The starting design is a helical minibinder of 90 residues. Its first helix lies across loop and helix surfaces of the target, the probable Fe(2+)-trafficking protein of Buchnera aphidicola subsp. Baizongia pistaciae, and its second helix meets one of those loops.

Target sequence: MNKKNDINRKIFCNFFKKYEEGLTYIPYPGLLGHKIYNEISKLAWNKWILQQTIIINEKKMNMLNKNDQKKIENYMIKFLFKNKQQL

Starting binder: SKEEAKEEAEIFAIHQLELIKLAAKGAFKAVLKGEGPKGPLKMHQSYLKEVKKLYKRFKNSKIKRLRKALKALIKMLKAQIKVLKKRVAQ

The predicted pose of the binder on its target:
Amino acid sequence: MNKKNDINRKIFCNFFKKYEEGLTYIPYPGLLGHKIYNEISKLAWNKWILQQTIIINEKKMNMLNKNDQKKIENYMIKFLFKNKQQL
Amino acid sequence: SKEEAKEEAEIFAIHQLELIKLAAKGAFKAVLKGEGPKGPLKMHQSYLKEVKKLYKRFKNSKIKRLRKALKALIKMLKAQIKVLKKRVAQ
């Protein structure tokens, strides 16, 4: 017996340009968070998380620094919504 | 509304905790690979201070994922700080 609600929701993923399994939670605050929830698949979000880890550690960013937080946000927007990668 | 503002603050806190976790783990790994421990130690101590503030604010949040992340991250930071302090003393 399978009850699949928000856990197995399908959305049209802007990153992959096709329907994929979406996230089951809003991963980021504000309007941008809702946009990600509605337009970015779980798989694409996980790819961003891997890239985010690389950026933070290569640039030795301070996660308490507001300028570094803004830089990470800008990288996220570029990766998720302006990335030409297709899979 | 007040409920919407509370939910936004909780979403922000979860995101902040994830960023702190990723940065702390990366810095700790770099020290284990030979980077100097003094900078990472100071940063970890600042992270622990911030996470303790978030814990005080959100320890009774309805969001289980937030409560678990707070407890786990405090435990991780404390353990890593112990190791970093030992490395600084060497």

Every structure and outcome here is computed, so the verdicts describe the quality of a predicted interface that no experiment has tested.

On binder helix 1, E8, I11, F12 and H15 engage the target loop spanning I26 to G30, while L19 and L22 cover target Q52, T53, I56 and M63. Binder Q16 and Y47 both hydrogen-bond to the backbone of target M63, and M43, Y47 and E50 of helix 2 line the target's N62 to L64. Binder E35 forms a salt bridge with target K60, and binder R65 rests against target Y25. Each step makes its substitutions in the working design, the best binder so far.

What happens with F12->V in helix 1 and S46->Y in helix 2?

Prediction: The variant is far inferior by the score. F12 lay against target P29 and S46 grazed target L64, but now the binder cannot be placed reliably. There are no new contacts to interpret, and neither substitution can be blamed alone.

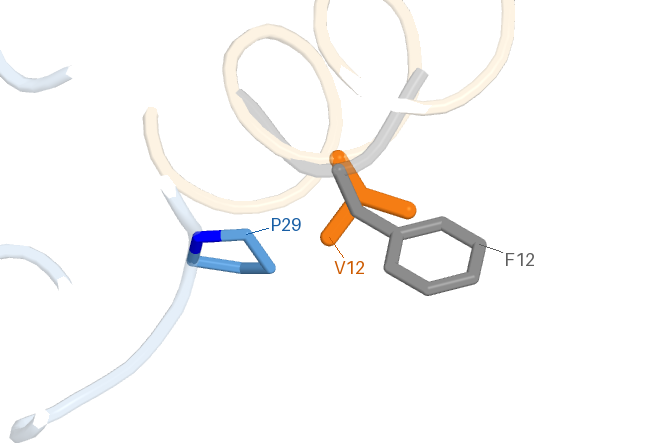
Binder F12->V beside target P29, with the old side chain gray, the new one orange and target residues blue. The close-ups each come from a single predicted structure, whose polar contacts are dashed; the text counts only contacts that most of the models share.

How does Q16->N in helix 1 fare alongside S46->M?

Prediction: The calculation strongly disfavors the pair. M46 reaches target L64, and binder E7 and I63 pick up target M1, but N16 loses the hydrogen bond to the target's M63 backbone. Asparagine is one carbon shorter than glutamine and may simply fall short.

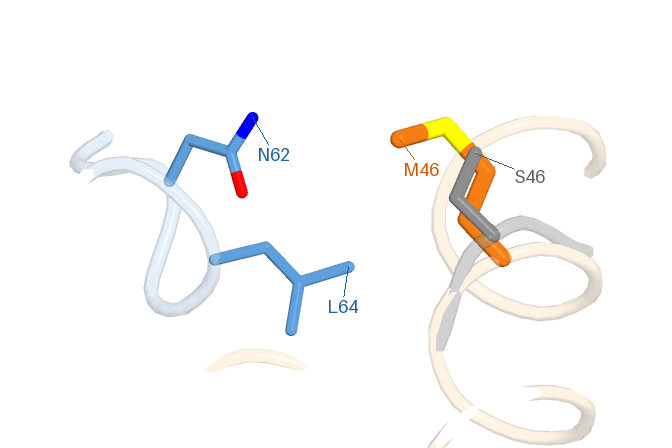
Binder S46->M with target N62 and L64.

What does R65->Y do in helix 3?

Prediction: It is inferior by the score. Arginine lay along target Y25, whereas tyrosine finds no lasting partner, and a new hydrogen bond from binder Y47 to target N62 does not compensate. A long, flexible side chain may reach Y25 more easily than a rigid ring.

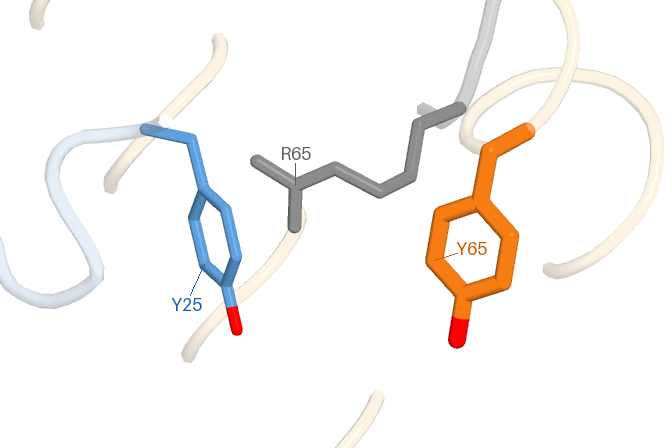
Binder R65->Y with target Y25.

What if H15->V in helix 1 is combined with R65->W?

Prediction: This step is heavily disfavored by the calculation. H15 and R65 met target Y28 and Y25, respectively, and the variant has no dependable docked arrangement. Disturbing both tyrosine contacts could be responsible, though their shares cannot be separated.

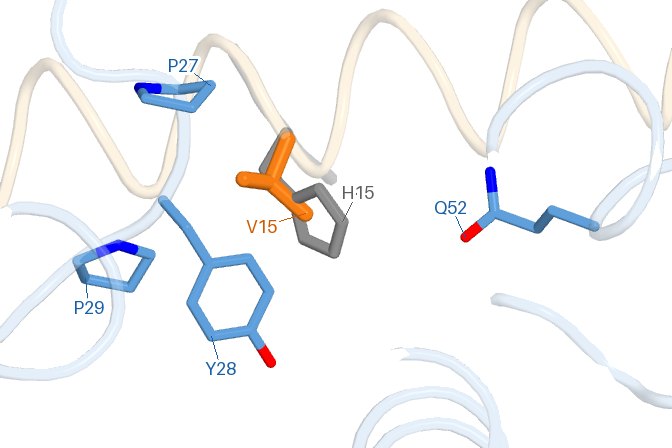
Binder H15->V with target P27, Y28, P29 and Q52.

What comes of reversing a charge with R65->E?

Prediction: The calculation disfavors it. The contact with target Y25 disappears, although binder I63 gains one with target M1. Since neutral tyrosine also loses Y25, the missing contact seems a likelier cause than the negative charge alone.

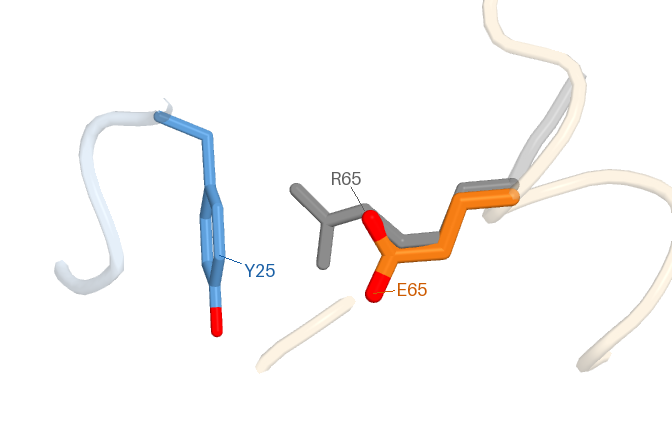
Binder R65->E with target Y25.

How does the design respond to S46->W and Y47->V, neighbors in helix 2?

Prediction: By the score, it is inferior by a wide margin. S46 only brushed target L64, but Y47 covered target M63 and L64 and bonded to the M63 backbone. Valine has neither that reach nor a hydroxyl, and tryptophan may crowd the site. No trustworthy pose emerges to distinguish these explanations.

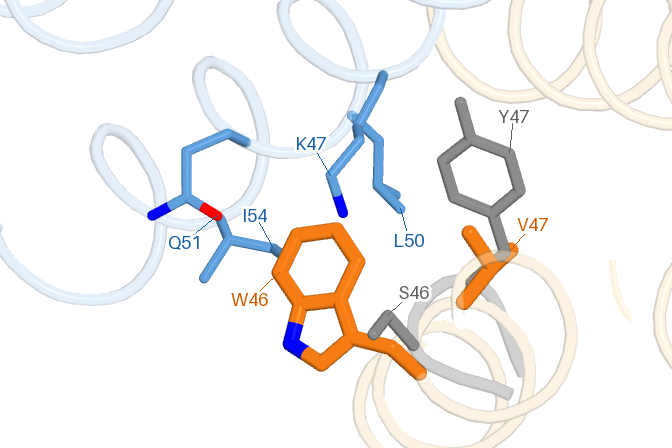
Binder Y47->V and S46->W, with the old binder laid onto the new pose near target K47, L50, Q51 and I54.

What follows from A30->R in helix 1?

Prediction: The variant is superior by the score. Alanine had no consistent partner, while arginine hydrogen-bonds to both the backbone and side chain of target N57 and leans against target K60. Those gains apparently outweigh bringing two positive charges together. R30 joins the working design.

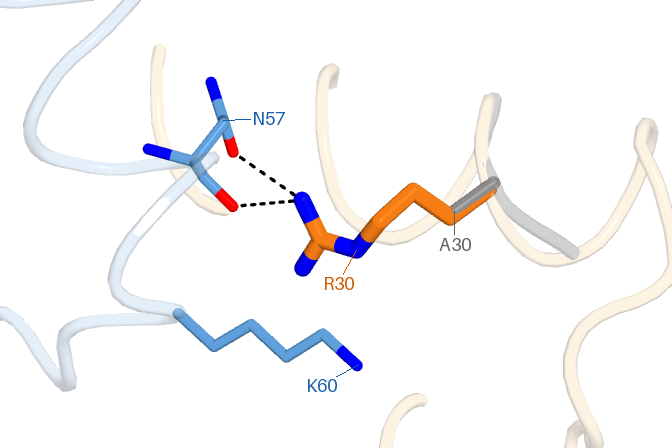
Binder A30->R with target N57 and K60.

Where do F12->G in helix 1 and M43->Q in helix 2 lead?

Prediction: The calculation favors the pair, and both are carried forward. Glycine gives up most of the contact with target P29. M43 had no stable contact in the working design, whereas Q43 sits against target N62 and hydrogen-bonds to it. Pairing two amides is a plausible source of the gain, but this step does not isolate it.

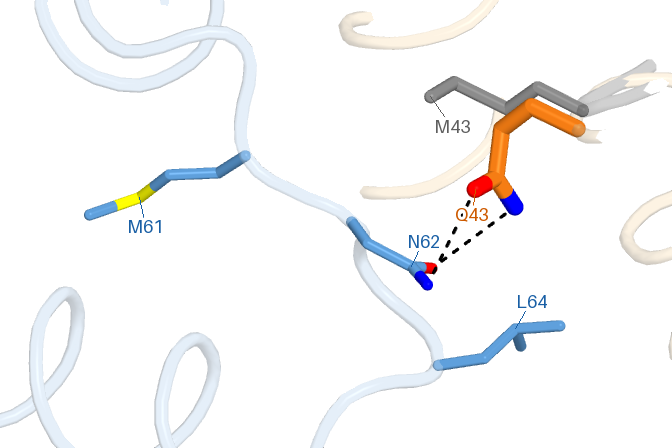
Binder M43->Q with target M61, N62 and L64.

What is the effect of L19->F in helix 1 with R65->M?

Prediction: The result is greatly inferior by the score. F19 keeps target Q52 and M63 and adds I72, while M65 retains target Y25. Elsewhere, contacts form with target N2 and P29, but binder I11 leaves target I26, and binder L22 and R30 each lose a hydrogen bond to target N57. The larger ring may displace helix 1, although M65 could also contribute.

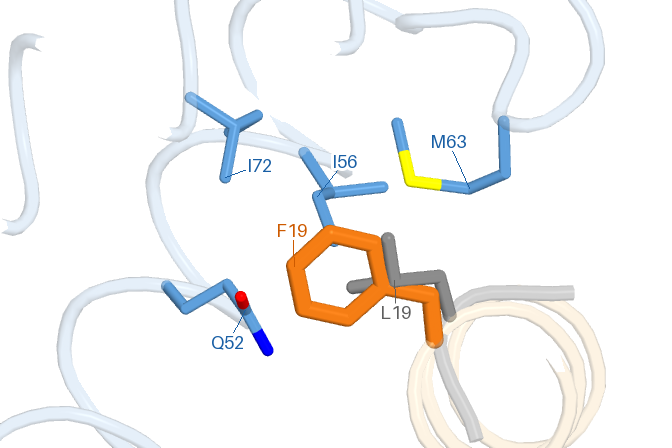
Binder L19->F with target Q52, I56, M63 and I72.

How does E8->H, early in helix 1, compare?

Prediction: It is about level by the score and is not kept. Histidine trades a hydrogen bond to the target's G30 backbone for contact with P29. Binder I11 loses target I26, and binder R30 shifts from target K60 toward N57. These exchanges seem to cancel.

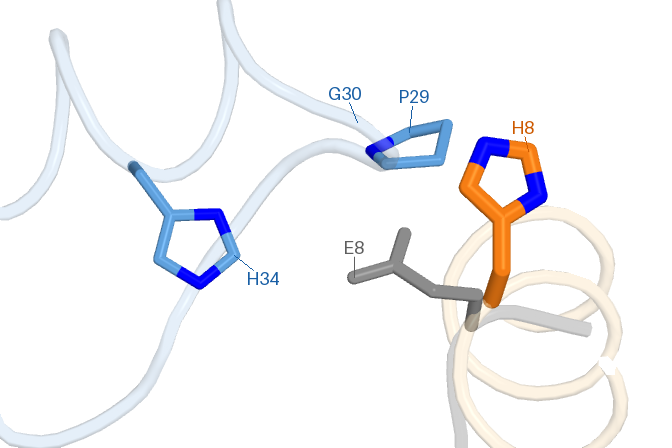
Binder E8->H with target P29, G30 and H34.

What happens when A23->N in helix 1 accompanies Q43->M?

Prediction: The calculation disfavors this sharply. Where alanine made only glancing contacts, N23 presses against target I56 and M63 and bonds to the M61 backbone, and binder E7 gains target N2. However, M43 abandons target N62 and merely skims M61, while binder R30 loses its bond to the target's N57 side chain. Those lost bonds, or crowding at position 23, may explain the drop.

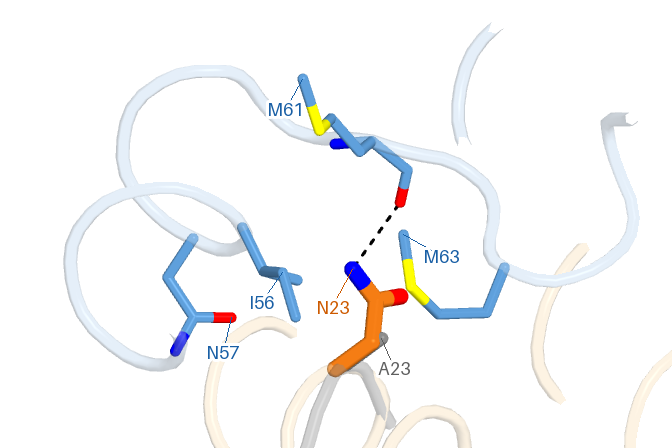
Binder A23->N with target I56, N57, M61 and M63.

What about I20->Y in helix 1 with E50->H in helix 2?

Prediction: The calculation has no real preference, so the working design stands. Tyrosine meets target M63 and L64 more fully than isoleucine did, and histidine preserves the L64 contact. Binder E7 and E8 also gain polar interactions. The contacts do not explain why these additions bring no benefit.

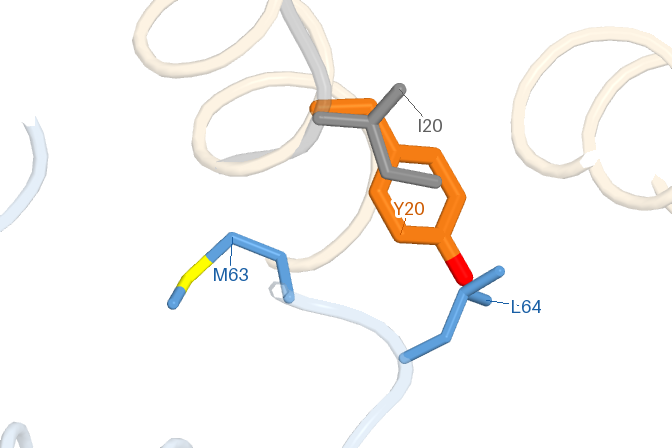
Binder I20->Y with target M63 and L64.

How do G12->A and H15->Q fare together?

Prediction: They roughly tie with the working design by the score, and neither is retained. Alanine firms up contact with target P29, and glutamine stays against target Y28, suggesting that a ring is not essential there. Contacts with target M1 and Q69 appear as one with I26 goes.

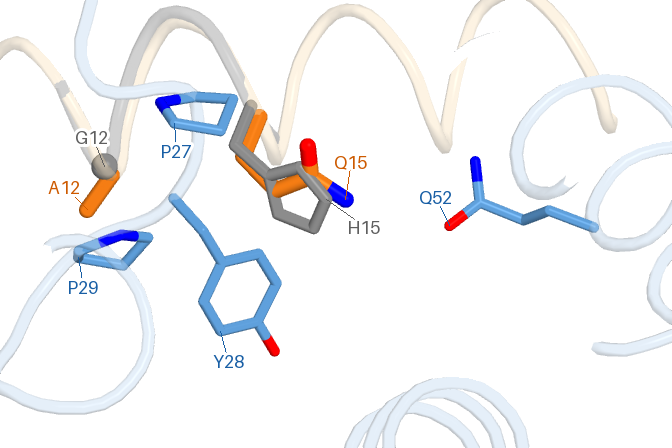
Binder H15->Q and G12->A with target P27, Y28, P29 and Q52.

What do E7->L and L22->I, both in helix 1, produce?

Prediction: This variant is superior by the score and becomes the working design. L7 lightly brushes target M1, where glutamate had no persistent contact. L22 touched target T53 and bonded through its backbone to N57; I22 nestles against target T53 and I56. Its branching may fit that helical surface better, though the credit belongs to the pair.

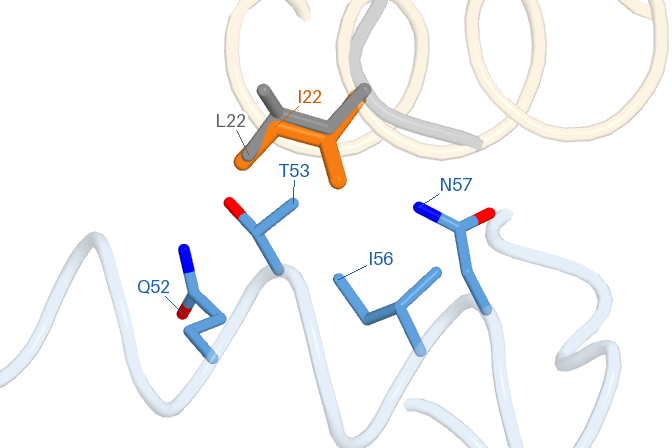
Binder L22->I with target Q52, T53, I56 and N57.

What results from two valines, E8->V and S46->V?

Prediction: The pair is neither favored nor disfavored by the calculation and is set aside. V8 gives up hydrogen bonds to target G30 and H34 for faint contact with P29 and G30, and V46 grazes target L64 as serine did. Binder R65 also leaves target Y25. Why these losses cost so little is unclear, and it cautions against explaining position 65 by Y25 alone.

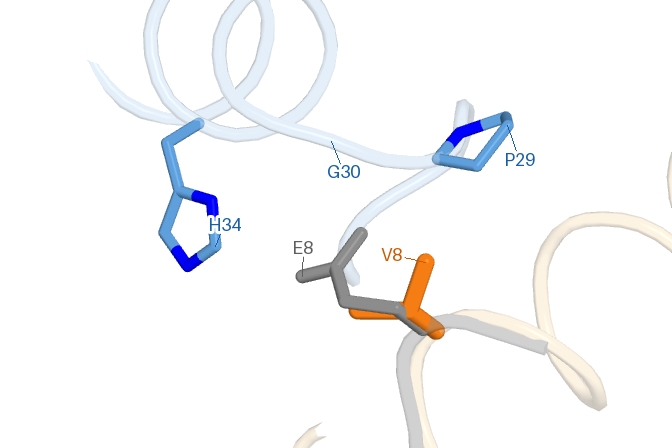
Binder E8->V with target P29, G30 and H34.

The best design overall carries E7->L, F12->G, L22->I, A30->R and M43->Q. It is far superior to the start by the score, and its interface is predicted with confidence.

Final binder: SKEEAKLEAEIGAIHQLELIKIAAKGAFKRVLKGEGPKGPLKQHQSYLKEVKKLYKRFKNSKIKRLRKALKALIKMLKAQIKVLKKRVAQ

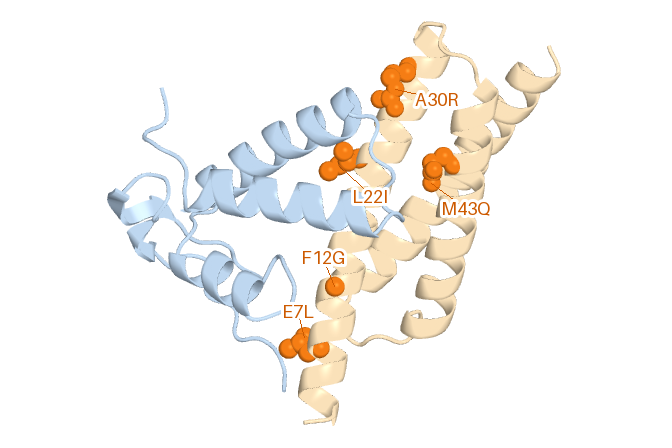
The final complex, with the target pale blue, the binder pale orange and side chains that differ from the start as orange spheres.

The predictions favor a binder that combines aliphatic packing with long polar side chains. Binder I11 covers target I26, Y28 and P29, binder L19 meets target Q52 and M63, and binder I22 meets target T53 and I56. Around them, binder Q16 and Y47 bond to the target's M63 backbone, binder Q43 pairs with target N62, and binder R30, the only individually isolated gain, grips target N57. Arginine is preferred at binder position 65, while position 8 is tolerant, position 12 can be small, and position 15 accepts histidine or glutamine.

The predictions argue against tyrosine or glutamate at binder position 65. With less certainty, because these substitutions come in pairs, they also argue against shortening Q16 or Y47, enlarging L19 or A23, and placing valine at 12 or 15 or a bulky residue at 46.